Biochemist: The target is NADH-quinone oxidoreductase subunit E.

Target sequence: MNEQTEQFILDEVVIKEIDRWLAKYPTDQKRSAVVPALLFVQKQNNGWLSKAAMNALADYLQLPRIWVYEVATFYDMYNLKPMGKHKISICQNVPCFLRGSDEIVACVKERLGIDFDETTSDGLFTLKSVECMAACGGAPMCQIDDQEYHENLTPEKMIAIIDKLERESKTNAD

Starting minibinder: GREIYRIVGRIVASSEEEARRRARQHQRDFVPYLGYLPDVDIEDVEIEVRRSGDVWLVRVTFTVRSEDAVDPEPPSEYRLRV

Predicted complex (target, then binder):
């Protein structure tokens, strides 16, 4: 008897979006479609990419699985582990460190009770450390949900962001 | 308006030349994606690489022009890496 392993089945909506993107590319350039396709697959899988999900995409596209893994591991927008509802990404490269990112990190760890790559027990926040090539004028900075940048952070600003997100999660009840 | 989009990634490579070569592949993969977004024209692309310990940090900066009169935040999938 063949033991059933977990399978990832692409939703019809995701397949439609993948096919729409594939139609935009010449056949010999369909590797470029992996970038947008992984975003739709990630959204289907509650904000992260399991190995099964990446394999399902590669098999659907008829591309080597290693090509999909290479794309998924290059970009920070792809989450390779289960995530909380909100991702807080804090820059810790050397220029950001010199401008006080350590204080922001300490603040978040204390406020949320978690370390990097951990998720709060209520499933609301995941804390990530990211690296940036250049000091930007906006350090200390974080990014929320791979969308919002918050620059010139202080512990007070960081706490306010967290408090706002907690309040918003409570107001989403029917 | 004119906007900046950045992708940032990490590459394990034996040399700066190899890191740049692989970074150009990621740029090529990403450029057609930007070209299919409505009202986005790519005016310039800059690739920066820097060794950080055992890996190479790669930053690709796209300067784009959008004809959209609204000045929205860039889509999350384009501003996701530090």
């Amino acid at each position: 008897m063949n033991e059933q392993t977990e399978q990832f089945i692409l939703d019809e909506v995701v397949i439609k979006e993948i096919d729409r993107w594939l139609a935009k590319y010449p056949t010999d350039q369909k590797r470029s479609a992996v970038v947008p396709a992984l975003l739709f697959v990630q959204k289907q899988n509650n904000g992260w990419l399991s190995k099964a999900a990446m394999n399902a995409l590669a098999d659907y596209l008829q591309l080597p699985r290693i090509w999909v893994y290479e794309v998924a591991t290059f970009y920070d927008m792809y989450n390779l582990k289960p995530m909380g509802k909100h991702k807080i990404s804090i820059c810790q490269n050397v220029p950001c460190f010199l401008r006080g990112s350590d204080e922001i990190v300490a603040c978040v760890k204390e406020r949320l009770g978690i370390d990097f790559d951990e998720t709060t027990s209520d499933g609301l926040f995941t804390l990530k450390s990211v690296e940036c090539m250049a000091a930007c004028g906006g350090a200390p900075m974080c990014q929320i949900d791979d969308q919002e940048y918050h620059e010139n952070l202080t512990p007070e600003k960081m706490i306010a962001i967290i408090d706002k997100l907690e309040r918003e999660s409570k107001t989403n009840a029917d | 308006g004119r906007e900046i989009y950045r992708i940032v990634g990490r590459i394990v490579a034996s040399s700066e030349e190899e890191a740049r070569r692989r970074a150009r592949q990621h740029q090529r993969d990403f450029v057609p994606y930007l070209g299919y977004l409505p009202d986005v024209d790519i005016e310039d692309v800059e690739i920066e690489v820097r060794r950080s310990g055992d890996v190479w940090l790669v930053r690709v900066t796209f300067t784009v022009r959008s004809e959209d009169a609204v000045d929205p935040e860039p889509p999350s999938e384009y501003r996701l890496r530090v």

All the complexes here are modelled, so structures and binding outcomes alike are predictions, not measurements.

The binder's His26, in its first helix, rests against target Glu70 and Phe74. Does changing histidine 26 to asparagine improve recognition?

Structural biologist: No, predicted recognition worsens, and the starting design remains the parent. The variant has no reliable placement on the target. Asparagine probably covers those residues less well than a ring does.

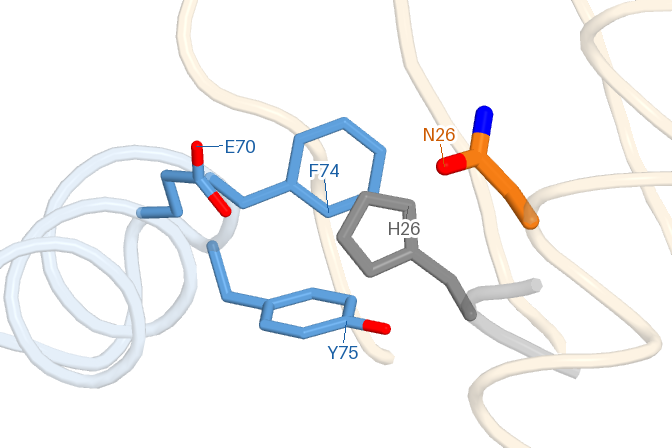
Binder histidine 26 to asparagine, with the old side chain gray, the new one orange, and target Glu70, Phe74 and Tyr75 blue. Throughout, dashed lines are the polar contacts of just the one model drawn; only those that persist from model to model count as bonds in the text.

Biochemist: In the same helix, Tyr33 lies against target Trp21 and Pro36. Summarise the consequence of tyrosine 33 to leucine.

Structural biologist: Reduced binding is predicted. The new contacts are uncertain, but leucine is also hydrophobic, which suggests that tyrosine's reach or flat face matters.

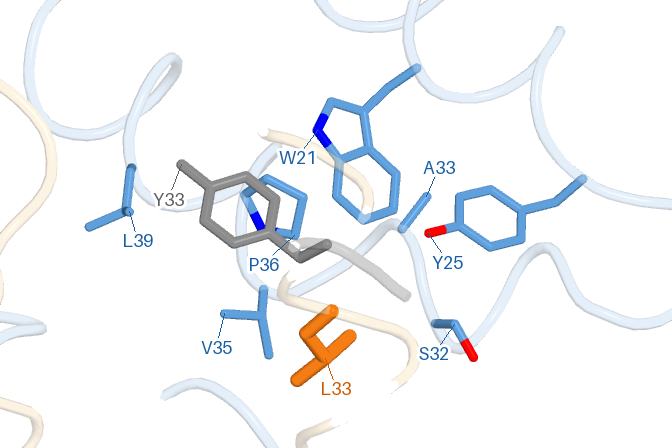
Tyrosine 33 to leucine, with target Trp21, Val35, Pro36 and Leu39.

Biochemist: The binder's loop residue Arg81 hydrogen-bonds to the backbone of target Thr73 and Tyr75. Weaker or stronger with arginine 81 to asparagine?

Structural biologist: Weaker, by prediction, with no dependable arrangement of the complex. Asparagine can donate hydrogen bonds but may be too short to reach that backbone.

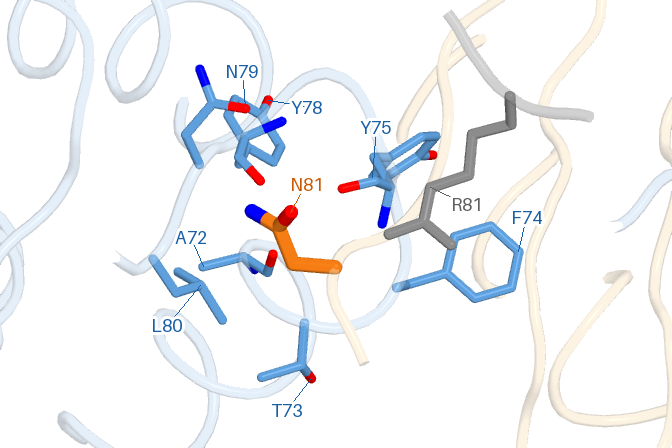
Arginine 81 to asparagine, with target Thr73, Phe74 and Tyr75.

Biochemist: Nearby, binder Arg79 only grazes target Gln143 and Tyr149. Does arginine 79 to methionine improve recognition?

Structural biologist: No, computed recognition worsens, and the binder's position is uncertain. Losing the charge may matter, but such faint contacts don't explain the result.

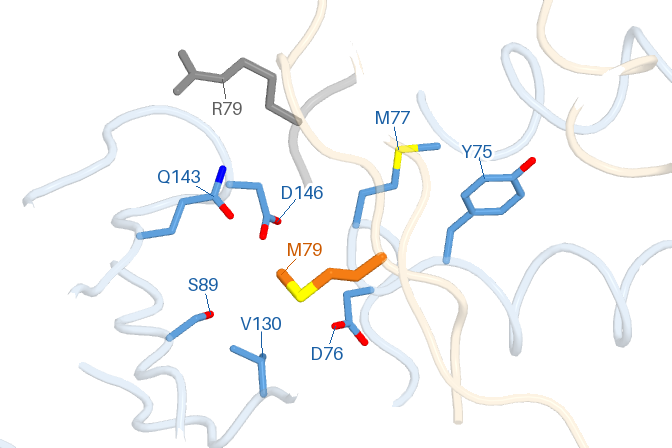
Arginine 79 to methionine, with target Asp76, Gln143 and Asp146.

Biochemist: Tyr36, in a binder loop, touches target Trp21, Lys24 and Tyr25 and hydrogen-bonds to the Lys24 backbone. What follows from tyrosine 36 to arginine?

Structural biologist: Reduced predicted binding. No trustworthy pose emerges; arginine may fit poorly between the aromatic rings, and it would bring positive charge near the lysine.

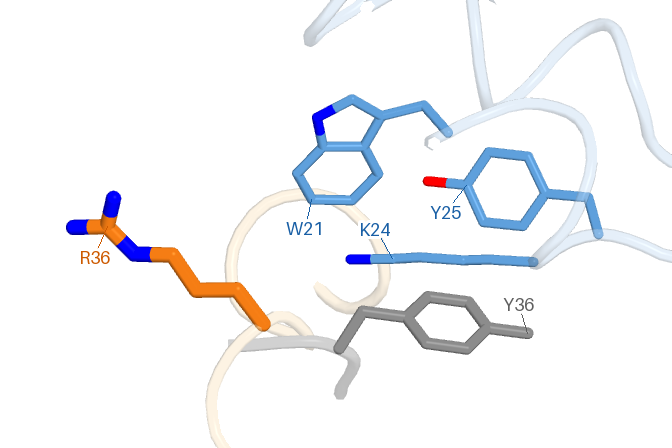
Tyrosine 36 to arginine, with target Trp21, Lys24 and Tyr25.

Biochemist: Phe30, in the binder's helix, presses against target Val35 and Tyr75. Weaker or stronger with phenylalanine 30 to methionine?

Structural biologist: Much stronger in the prediction, and this design becomes the parent. Methionine keeps both partners while the binder shifts. Binder Val8 now meets target Asp76, with a hydrogen bond between their backbones, and binder His26 gains a backbone hydrogen bond with target Tyr75. A flexible hydrophobic chain probably seats better here than a rigid ring.

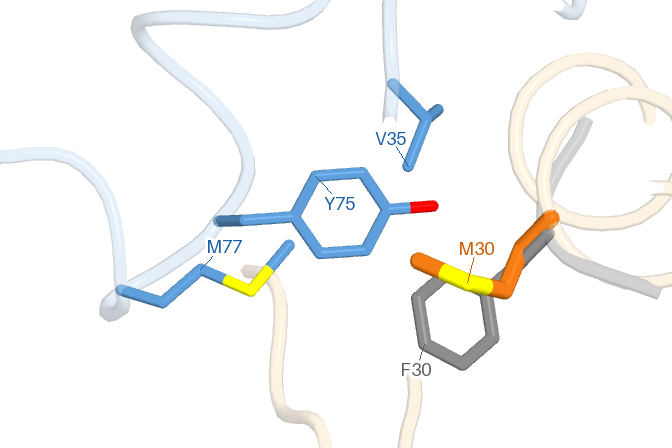
Phenylalanine 30 to methionine, with target Val35, Tyr75 and Met77.

Biochemist: The binder's loop residue Leu37 leans on target Trp21. Does leucine 37 to arginine improve recognition?

Structural biologist: Yes, predicted recognition improves, so the parent now carries Met30 and Arg37. The arginine has no consistent target partner, but the pose moves again. Binder Ile7, His26 and Pro32 gain contacts with target Phe74, Val71 and Tyr25, respectively, while the recently gained links to Asp76 and Tyr75 disappear. The benefit may be indirect, through that repositioning.

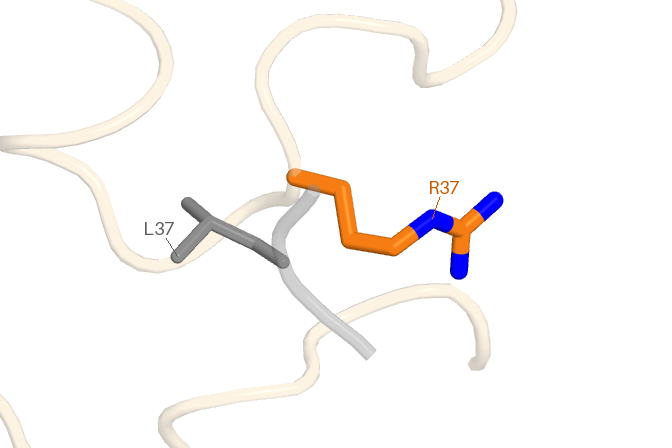
Leucine 37 to arginine, with no target residue close enough to show.

Biochemist: Gly9, in the binder's first strand, just brushes target Phe74. Summarise the effect of glycine 9 to phenylalanine.

Structural biologist: Greatly reduced binding is predicted, and the complex cannot be placed with confidence. There may be no room for a ring here.

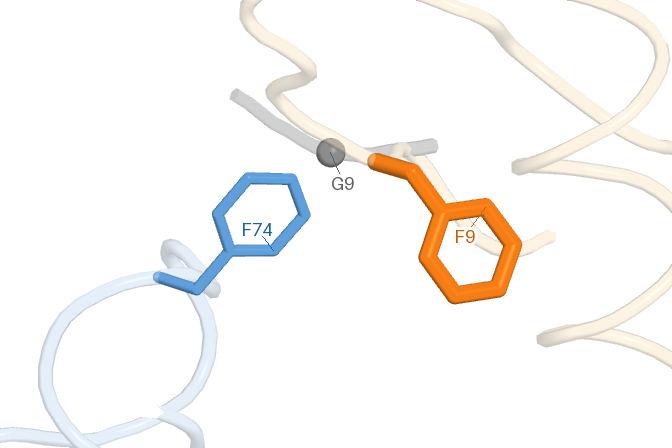
Glycine 9 to phenylalanine, with target Phe74.

Biochemist: In the binder's second strand, Val49 scarcely reaches target Met133. Weaker or stronger with valine 49 to tyrosine?

Structural biologist: Neither; predicted binding is about the same, so the parent stays. Tyrosine finds no lasting target contact, so its extra surface apparently goes unused.

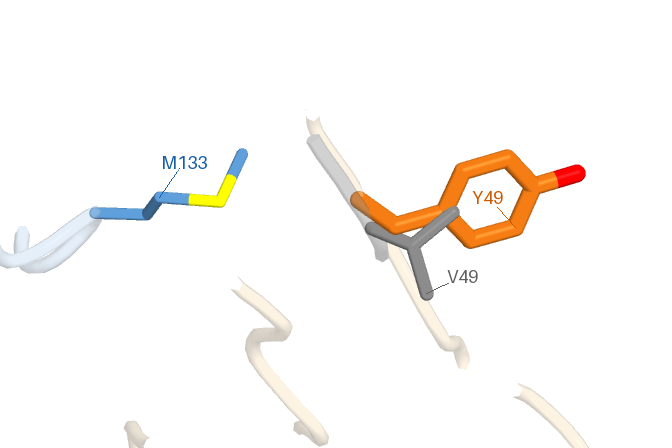
Valine 49 to tyrosine, with target Met133.

Biochemist: Back in the first strand, Arg6 skims target Ala134. Does arginine 6 to asparagine improve recognition?

Structural biologist: No, modelled recognition is essentially unaffected. Asparagine has no regular partner, although binder Val8 picks up target Met133. The arginine probably contributes little.

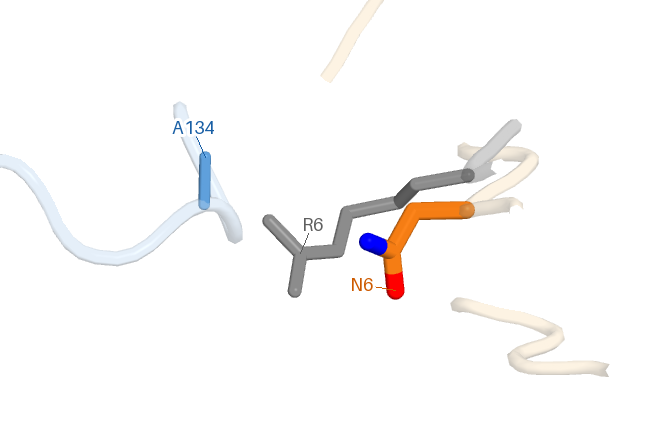
Arginine 6 to asparagine, with target Ala134.

Biochemist: Return to binder Gly9 and its faint contact with target Phe74. What is the consequence of glycine 9 to tryptophan?

Structural biologist: Sharply reduced predicted binding, without a credible pose. Like phenylalanine, tryptophan may crowd the interface or disturb the binder's own fold.

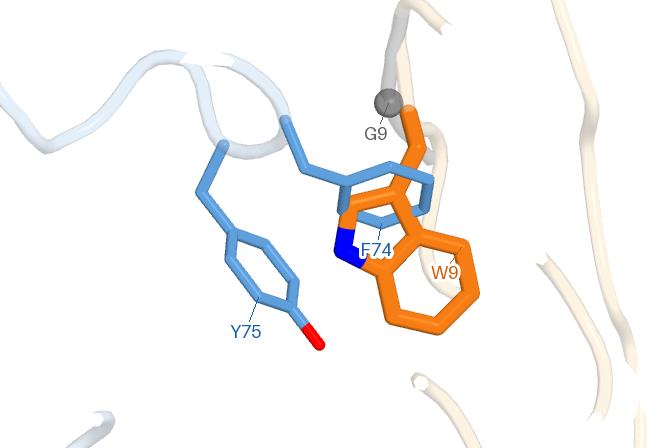
Glycine 9 to tryptophan, with target Phe74 and Tyr75.

Biochemist: Tyr78, in a binder loop, sits against target Leu39 and Phe40. Weaker or stronger with tyrosine 78 to phenylalanine?

Structural biologist: Neither, as computed. The ring lies against target Tyr75 and Met77 instead, perhaps trading one hydrophobic patch for a comparable one. The hydroxyl seems dispensable.

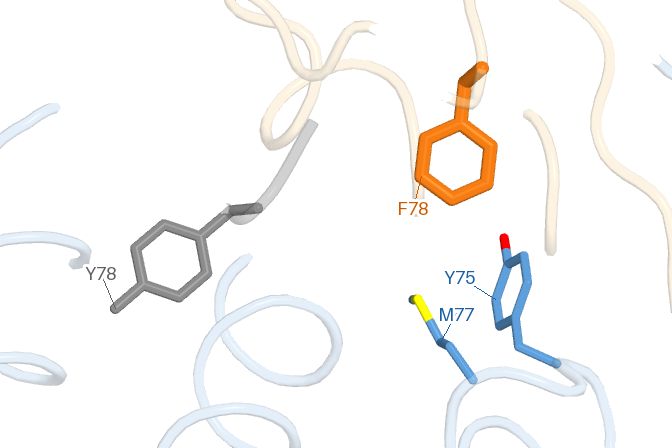
Tyrosine 78 to phenylalanine, with target Tyr75 and Met77.

Biochemist: Arg50, in the binder's second strand, forms a salt bridge with target Glu131. Does arginine 50 to valine improve recognition?

Structural biologist: No, predicted recognition stays about level. Valine loses the salt bridge but touches target Met133, and that nonpolar contact may compensate.

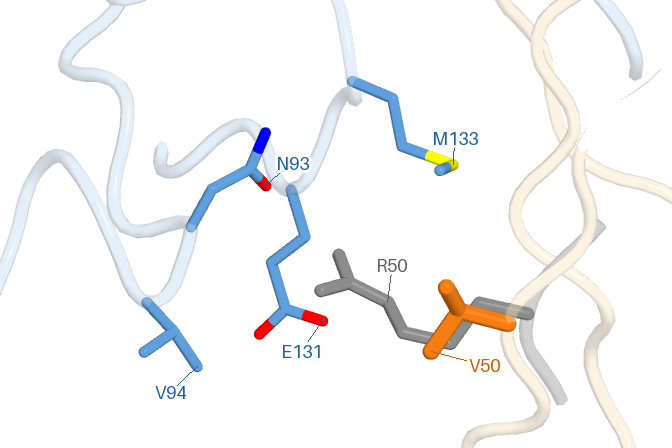
Arginine 50 to valine, with target Asn93, Val94, Glu131 and Met133.

Biochemist: In the third strand, Arg59 lies along target Met133 and Ala134, hydrogen-bonding to the Met133 backbone. Summarise the effect of arginine 59 to serine.

Structural biologist: Essentially unaltered binding is expected. Serine keeps none of those contacts steadily, suggesting that even a well-connected residue can add little overall.

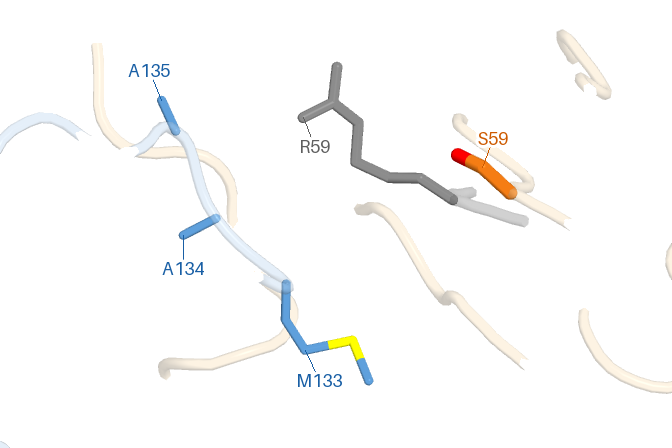
Arginine 59 to serine, with target Met133, Ala134 and Ala135.

Biochemist: The parent still has Tyr78 against target Leu39 and Phe40. Weaker or stronger with tyrosine 78 to tryptophan?

Structural biologist: Neither, by prediction. Tryptophan also moves to target Tyr75 and Met77, while binder Ile7 loses target Phe74. A larger ring seems to offer no net advantage.

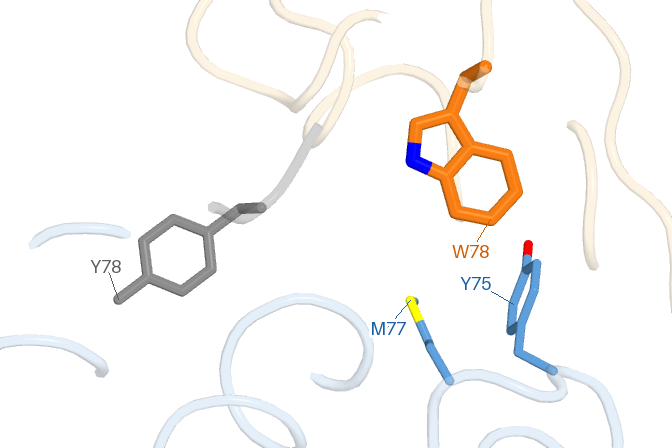
Tyrosine 78 to tryptophan, with target Tyr75 and Met77.

Biochemist: Starting from those same parent contacts, does tyrosine 78 to valine improve recognition?

Structural biologist: No, computed recognition is much the same. Valine makes no persistent target contact, and binder Ile7 again leaves target Phe74. Since all three replacements are tolerated, packing at position 78 probably matters little.

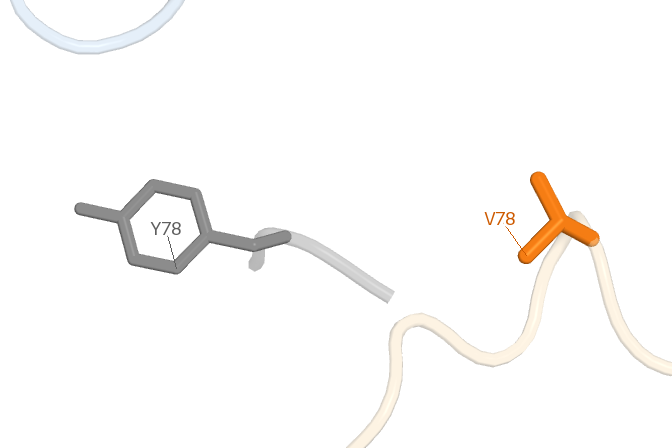
Tyrosine 78 to valine, with no target residue near enough to draw.

Biochemist: Val8, in the binder's first strand, touches target Cys132. What does valine 8 to leucine do to binding?

Structural biologist: Predicted binding is roughly unaltered. Leucine meets target Met133 and Ala134, while binder Arg10 and Ser52 gain hydrogen bonds to target Glu131, Arg10 to its backbone. These bonds may merely replace ones made with water.

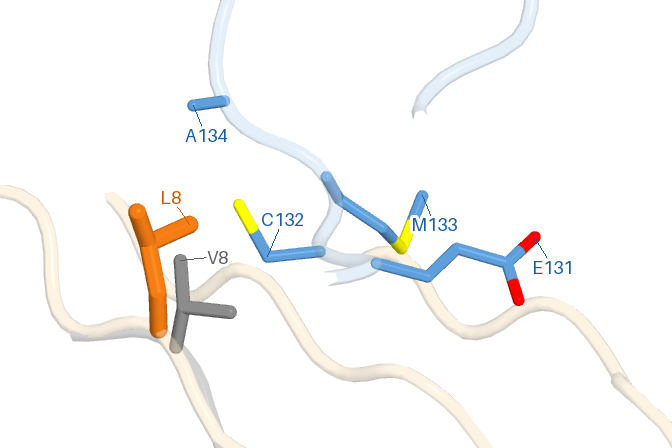
Valine 8 to leucine, with target Glu131, Cys132, Met133 and Ala134.

Biochemist: Which design comes out best overall?

Structural biologist: The one combining phenylalanine 30 to methionine with leucine 37 to arginine. It is predicted to bind far better than the start, with a confidently modelled interface.

Its sequence: GREIYRIVGRIVASSEEEARRRARQHQRDMVPYLGYRPDVDIEDVEIEVRRSGDVWLVRVTFTVRSEDAVDPEPPSEYRLRV

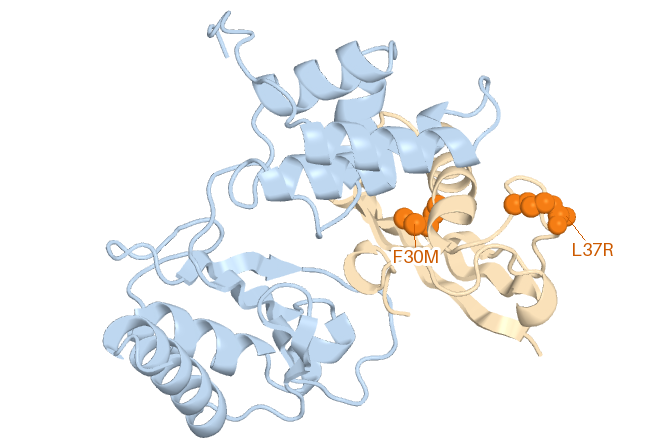
The final complex, with the target pale blue, the binder pale orange, and side chains that differ from the start as orange spheres.

Biochemist: What does this target want from a binder?

Structural biologist: The predictions favor a helix carrying three side chains: flexible, hydrophobic Met30 against target Val35 and Tyr75, aromatic Tyr33 against target Trp21 and Pro36, and the polar ring of His26 against target Glu70, Val71 and Phe74. Binder Ile7, Ile11 and Val58 add hydrophobic cover for that phenylalanine, while binder Arg10, Arg22 and Asp29 form salt bridges with target Asp76, Glu70 and Arg31, respectively, though no design tests those six binder positions.

In the binder's loops, arginine is favored over leucine at 37, apparently indirectly. Tyr36, Arg79 and Arg81 are preferred to their replacements, but that evidence comes from the starting design; in the final one, Tyr36 is no longer a main contact and Arg81 meets target Gln147.

Binder positions 6, 8, 49, 50, 59 and 78 tolerate the single changes tried, without clear gain. The predictions argue against giving up the rings at 26 and 33 or restoring phenylalanine at 30, and strongly against replacing Gly9 with a bulky aromatic residue.